The starting design was a helical minibinder of 74 residues, modelled against the endonuclease PI-MtuI from Mycobacterium tuberculosis.

Target sequence: CLAEGTRIFDPVTGTTHRIEDVVDGRKPIHVVAAAKDGTLHARPVVSWFDQGTRDVIGLRIAGGAILWATPDHKVLTEYGWRAAGELRKGDRVAQPRRFDGFGDSAPIPARVQALADALDDKFLHDMLAEELRYSVIREVLPTRRARTFDLEVEELHTLVAEGVVVHN

Starting design: GKKELAQQIIALLRKMAKIEPRMKPILDEIIEELEKDDPDVVEVENSLLAGQFSDANAPIEYEAHDLIEEMKKA

The predicted pose of the binder on its target:
Amino acid sequence: CLAEGTRIFDPVTGTTHRIEDVVDGRKPIHVVAAAKDGTLHARPVVSWFDQGTRDVIGLRIAGGAILWATPDHKVLTEYGWRAAGELRKGDRVAQPRRFDGFGDSAPIPARVQALADALDDKFLHDMLAEELRYSVIREVLPTRRARTFDLEVEELHTLVAEGVVVHN
Amino acid sequence: GKKELAQQIIALLRKMAKIEPRMKPILDEIIEELEKDDPDVVEVENSLLAGQFSDANAPIEYEAHDLIEEMKKA
Repeated sequence: CLAEGTRIFDPVTGTTHRIEDVVDGRKPIHVVAAAKDGTLHARPVVSWFDQGTRDVIGLRIAGGAILWATPDHKVLTEYGWRAAGELRKGDRVAQPRRFDGFGDSAPIPARVQALADALDDKFLHDMLAEELRYSVIREVLPTRRARTFDLEVEELHTLVAEGVVVHN
Repeated sequence: GKKELAQQIIALLRKMAKIEPRMKPILDEIIEELEKDDPDVVEVENSLLAGQFSDANAPIEYEAHDLIEEMKKA
């Protein structure tokens, strides 16, 4: 479950939503979803769940985003899906590289892209062209009580929340 | 100060480049920014985040991020 205040970008409308507003209004938004090959796609939300007040933990990611989730919520890491409660400082979680719509995204600087292009370096070019990156957890924040929610996402059963790929 | 923090970060990035030579071009670009009189710290952070570094570099990268956070406060 994801805590109230969690931001979700709709890639079809360009609007950022709070998860509680999506669920409370049963809004038929689209989300960014990750396929198994690491590519990102727009997919509709098809179910909305208010899961009540639960304990959540916070994962502060390099670049500034904080994901508040129940300890059992699956988060995509560099080693596959892991429960949020298993993650520690230094573990890396999947984020979109070039997908904006969250205030805290860390875009690839133009000079870094230009460097890879000028060198014609296949390794750097391929690395920077990947749609996902794996960003380090800077801090695991202590539990708090929050209203929690789930969304069901068509086909891919993943979404990007606070710029982090999570299961659903 | 910022200049002392920049030099500490540069030292860490040079260690990272020795461990992962294929990442040296990106790391050298970050070092060039840090050598400026008034480095753009957000650009430094975003450039470091653009890289996908090995597990061998993870502790050093973590420390570099700590120093970048301190540099933002300075």

The binder's second helix lay across a helical patch of the target, where the nonpolar Val112, Leu119, Phe123, Leu124 and Met127 were bordered by Arg111. Its third helix and the following loop made hydrogen bonds with the target, and its fourth helix presented acidic side chains to the target's Arg92 and Arg138, both on strands. All structures and outcomes were computed rather than measured, and each change in binding reflects how a predictive model rated the interface. Every variant was compared with the baseline, the best design up to that point.

D66N ranked far lower than the starting design. Asp66, in the binder's fourth helix, had formed a salt bridge with the target's Arg138, and the variant could not be placed reliably. Asparagine keeps the shape of aspartate, which suggested that the charge mattered.

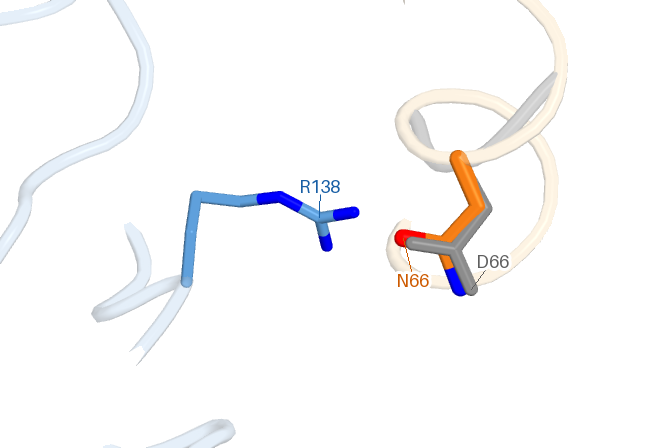
D66N laid onto the baseline pose, with the old side chain gray, the new one orange and the target's Arg138 blue. Each close-up shows one of several predicted models, with close polar atoms joined by dashes; the text follows the consensus of the predictions, so the two can differ.

R22Q was strongly disfavored by the calculation. Arg22, in the second helix, had rested against the target's Phe123. The variant's position was uncertain, but a shorter side chain ending in an amide may have covered the aromatic ring less well.

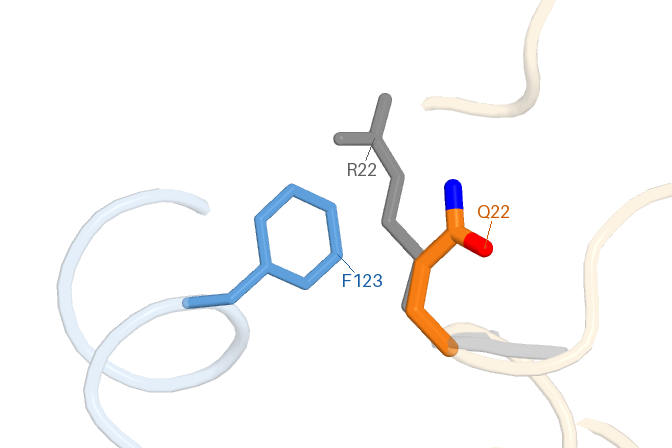
R22Q on the baseline pose, beside the target's Phe123.

With S47E, predicted affinity decreased sharply. Ser47, in the third helix, had only grazed the target's Pro109 and Val112. No dependable complex emerged, perhaps because a larger, charged group was hard to accommodate beside these nonpolar residues.

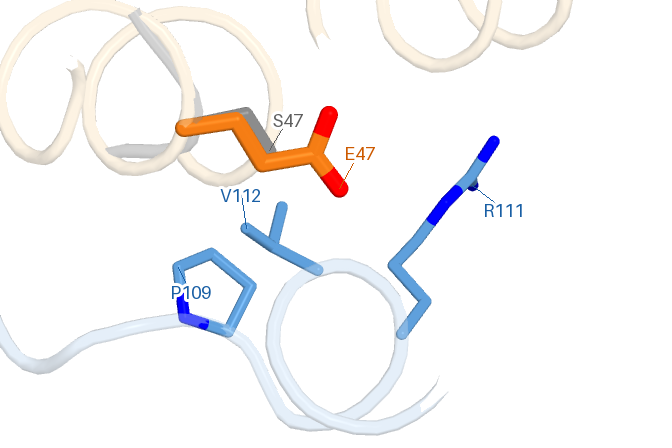
S47E on the baseline pose, with target residues Pro109, Arg111 and Val112.

M23Q also ranked much lower. Met23, in the second helix, had lain against the target's Phe123 and Met127, whereas the variant found no convincing fit. Glutamine is similar in length, but its amide probably gained little from leaving water for this surface.

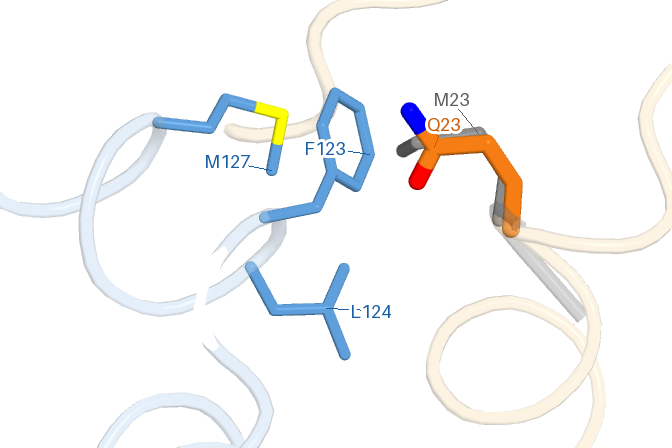
M23Q on the baseline pose, with target residues Phe123, Leu124 and Met127.

Q52D brought a large decrease in predicted affinity. From the loop after the third helix, Gln52 had contacted the target's Met127 and Tyr134 and hydrogen-bonded to the Tyr134 backbone. The new contacts were unresolved, but aspartate, shorter and lacking a side-chain donor, seemed unlikely to preserve that arrangement.

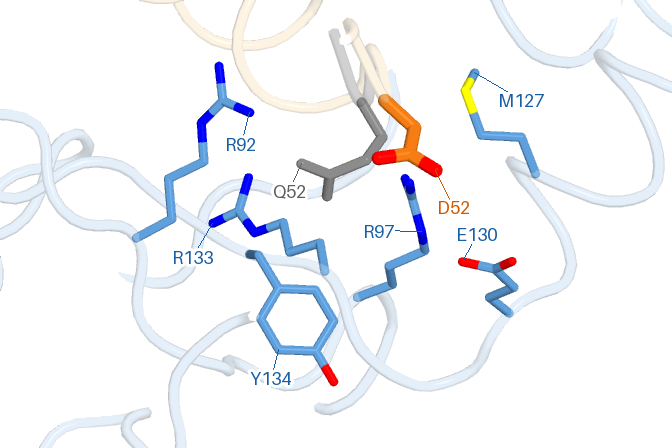
Q52D on the baseline pose, among target residues including Met127, Glu130 and Tyr134.

M23Y was heavily disfavored by the calculation. The methionine's contacts with the target's Phe123 and Met127 gave way to a poorly defined complex. An aromatic ring can suit such neighbors, but tyrosine may have been too bulky, or its hydroxyl too polar, for this site.

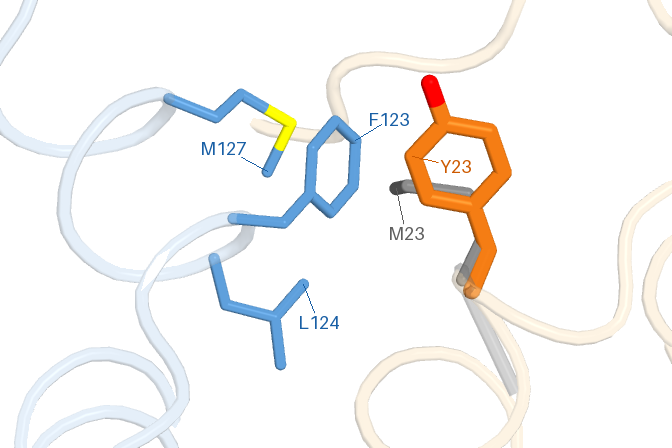
M23Y on the baseline pose, with target residues Phe123, Leu124 and Met127.

E29K ranked far below the baseline. Glu29, in the second helix, had lain along the target's Arg111 and formed a salt bridge with it. Lysine would put a positive charge beside that arginine, a plausible reason why no clear binding mode appeared.

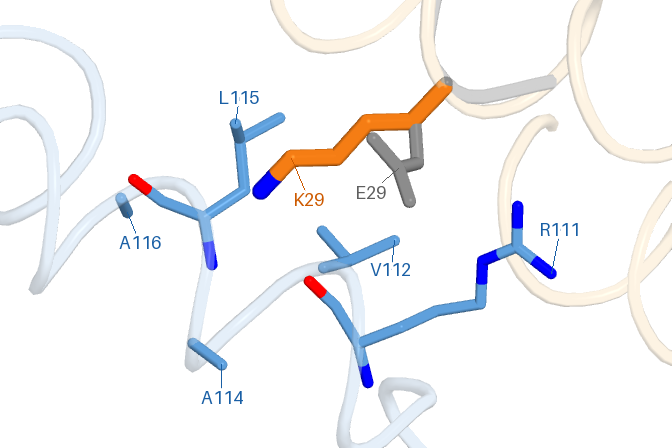
E29K on the baseline pose, near target residues including Arg111, Val112 and Leu115.

For P25D, the calculation gave a much lower ranking. Pro25, in the second helix, had nestled against the target's Leu119 and Leu124. Where the variant would sit was unclear, but a carboxylate would probably pay heavily for shedding water beside these leucines.

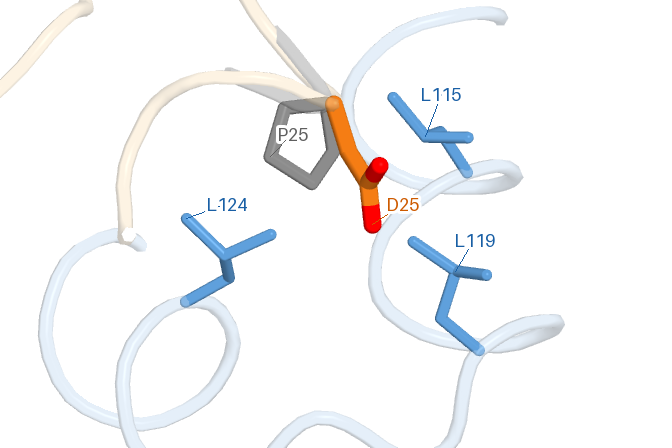
P25D on the baseline pose, with target residues Leu115, Leu119 and Leu124.

With K36Q, predicted affinity fell steeply. Lys36, in a binder loop, had been close to the like charge of the target's Arg111, so a neutral replacement might have relieved repulsion. Yet the variant had no trustworthy placement, a result the contacts did not explain.

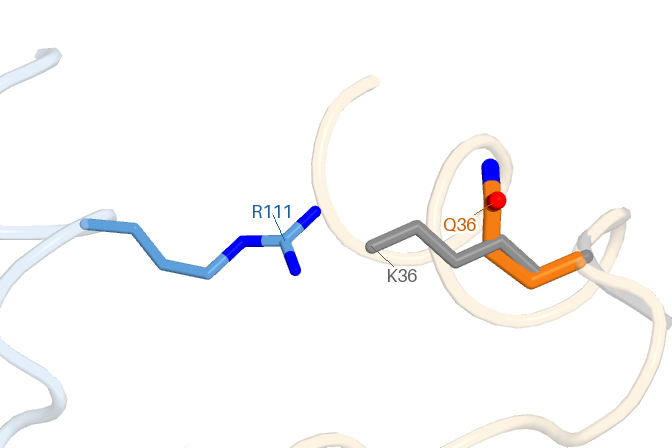
K36Q on the baseline pose, beside the target's Arg111.

R22N was strongly disfavored, leaving the binder's orientation in doubt. Asparagine is shorter still than glutamine, and it presumably offered the target's Phe123 too little of the nonpolar surface that the arginine's stem had supplied.

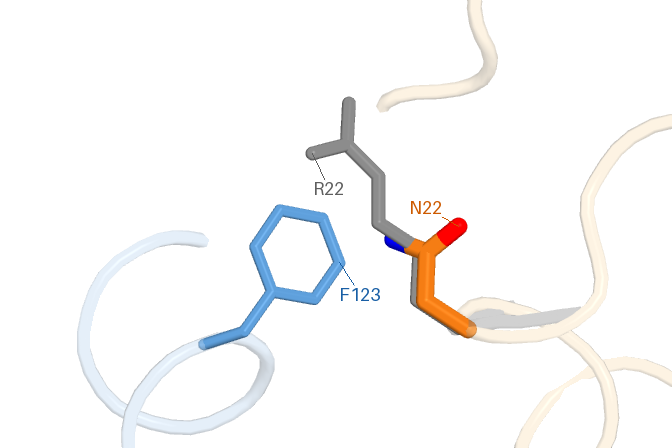
R22N on the baseline pose, beside the target's Phe123.

A50S ranked much lower as well. Ala50, in the third helix, had touched the target's Ile108 while its backbone hydrogen-bonded to the target's Arg97. The added hydroxyl may have been costly to bury, although the modelled complex was too uncertain to show this.

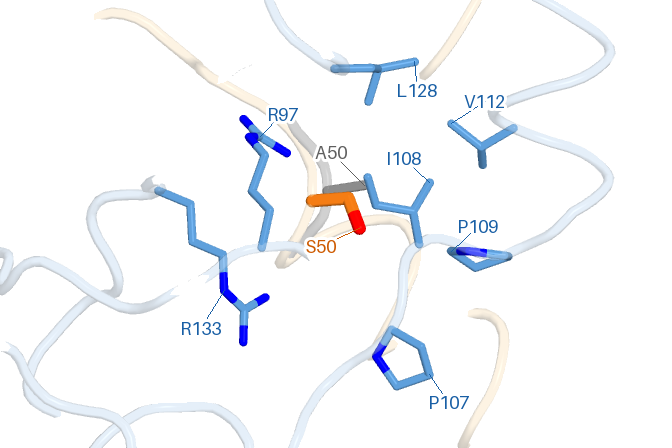
A50S on the baseline pose, among target residues including Arg97 and Ile108.

With E29L, predicted affinity increased greatly. Leucine gave up the glutamate's salt bridge but still lay against the target's Arg111, and it also reached Val112 and Leu115. Elsewhere, the binder's Glu43 lost its contact and salt bridge with Arg111, while its Glu32 gained a bridge to that residue. Broader coverage of the hydrophobic patch was the likely benefit, and this variant became the baseline.

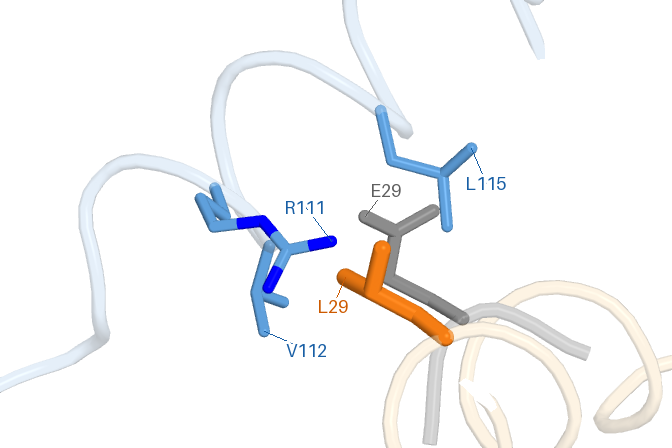
E29L with the target's Arg111, Val112 and Leu115.

Added to that baseline, E61M ranked far lower. Glu61, in the fourth helix, had formed a salt bridge with the target's Arg92 and touched its Val136, whereas methionine only brushed Arg92. A bridge gained between the binder's Glu69 and the target's Arg138 apparently could not compensate.

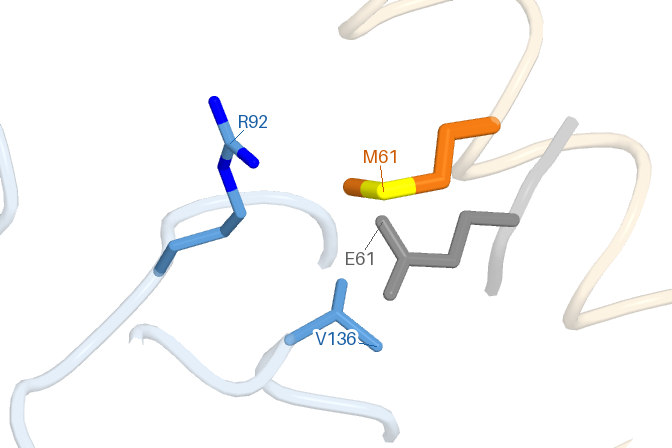
E61M with the target's Arg92 and Val136.

D55P was favored by the calculation and was carried forward with E29L. In the baseline, Asp55 at the start of the fourth helix had contacted and hydrogen-bonded to the target's Tyr79 and paired with its Arg92, but had also sat near its negatively charged Glu78. Proline made only glancing contact with these residues. Relief of repulsion, or a stiffer backbone, may have outweighed the lost bonds.

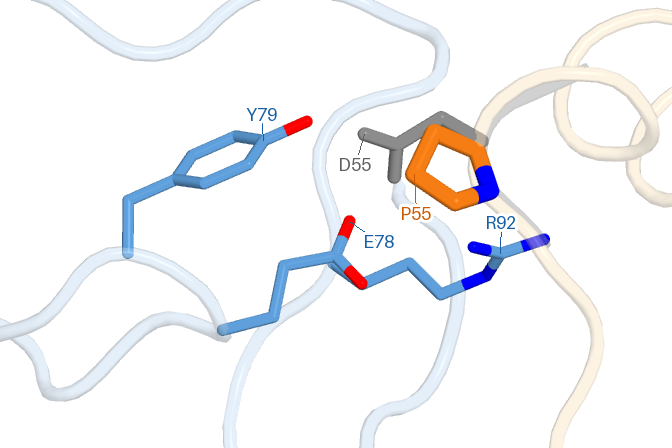
D55P with the target's Glu78, Tyr79 and Arg92.

Y62V ranked higher again and joined the baseline. Tyr62, in the binder's fourth helix, had spread over the target's Lys89, Gly90, Val136 and Arg138, of which valine kept only Lys89 and Val136. The binder's Pro25 also regained a contact with the target's Leu124 that had disappeared with D55P. The smaller side chain may have let the binder settle better, though the local contacts alone did not account for the gain.

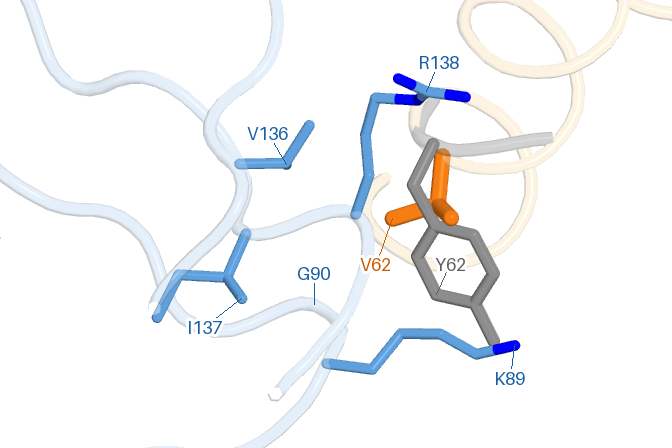
Y62V among target residues including Lys89, Gly90, Val136 and Arg138.

R22L left predicted affinity about unchanged and was not kept. Leucine met the target's Phe123 as arginine had. This suggested that position 22 needed nonpolar surface more than charge, although the two amides had been tested on a different baseline.

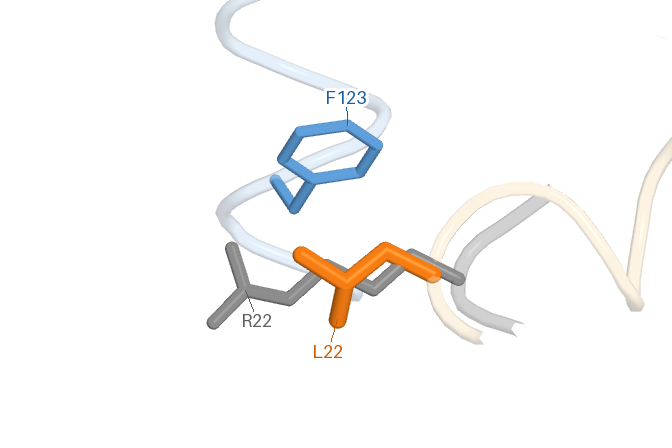
R22L beside the target's Phe123.

I26M ranked about level with the baseline, which was retained. Ile26, in the second helix, had touched the target's Val112 and Leu124. Methionine kept only Val112, and the binder's Pro25 lost contact with the target's Leu115 and Leu124. The patch seemed to tolerate some rearrangement among nonpolar side chains.

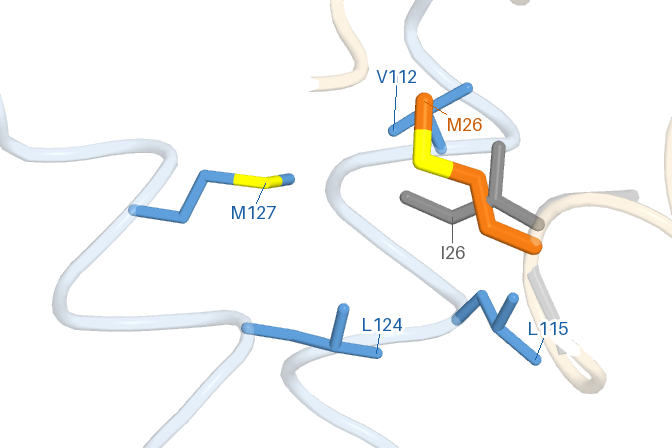
I26M with the target's Val112, Leu115, Leu124 and Met127.

The best design overall was E29L+D55P+Y62V, which ranked far above the start and had a confidently predicted interface.

Final design: GKKELAQQIIALLRKMAKIEPRMKPILDLIIEELEKDDPDVVEVENSLLAGQFSPANAPIEVEAHDLIEEMKKA

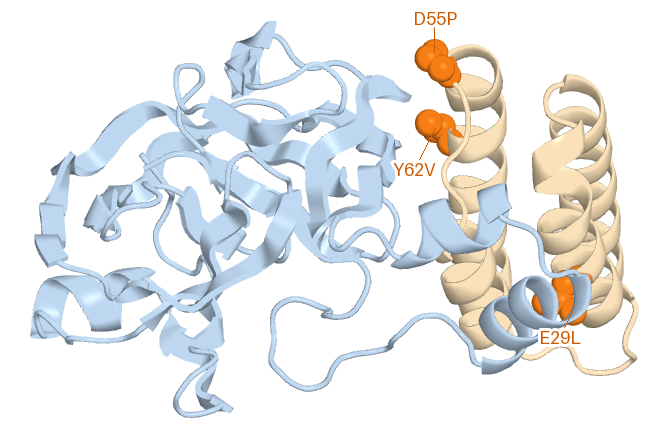
The whole final complex, with the target pale blue, the binder pale orange and the side chains of E29L+D55P+Y62V as orange spheres.

Against this target, the predictions favored a binder that covered the helical patch from Val112 to Met127 with nonpolar surface. On the binder, that meant leucine at position 29, methionine at 23, proline at 25, isoleucine or methionine at 26, and arginine or leucine at 22. They also favored keeping the acidic Glu61 and Asp66 opposite the target's Arg92 and Arg138, Gln52 within hydrogen-bonding reach of the target's Tyr134 backbone, and the small Ser47 and Ala50. Proline was preferred to aspartate at binder position 55, and valine to tyrosine at 62.

The changes to avoid, by the same predictions, were amides at binder positions 22 and 23, tyrosine at 23, acids at 25, 47 and 52, lysine at 29, serine at 50, loss of the negative charge at 61 or 66 and, for no evident reason, glutamine at 36. Apart from E61M, these were tested only on the starting design and gave uncertain complexes, so the explanations for them remained tentative.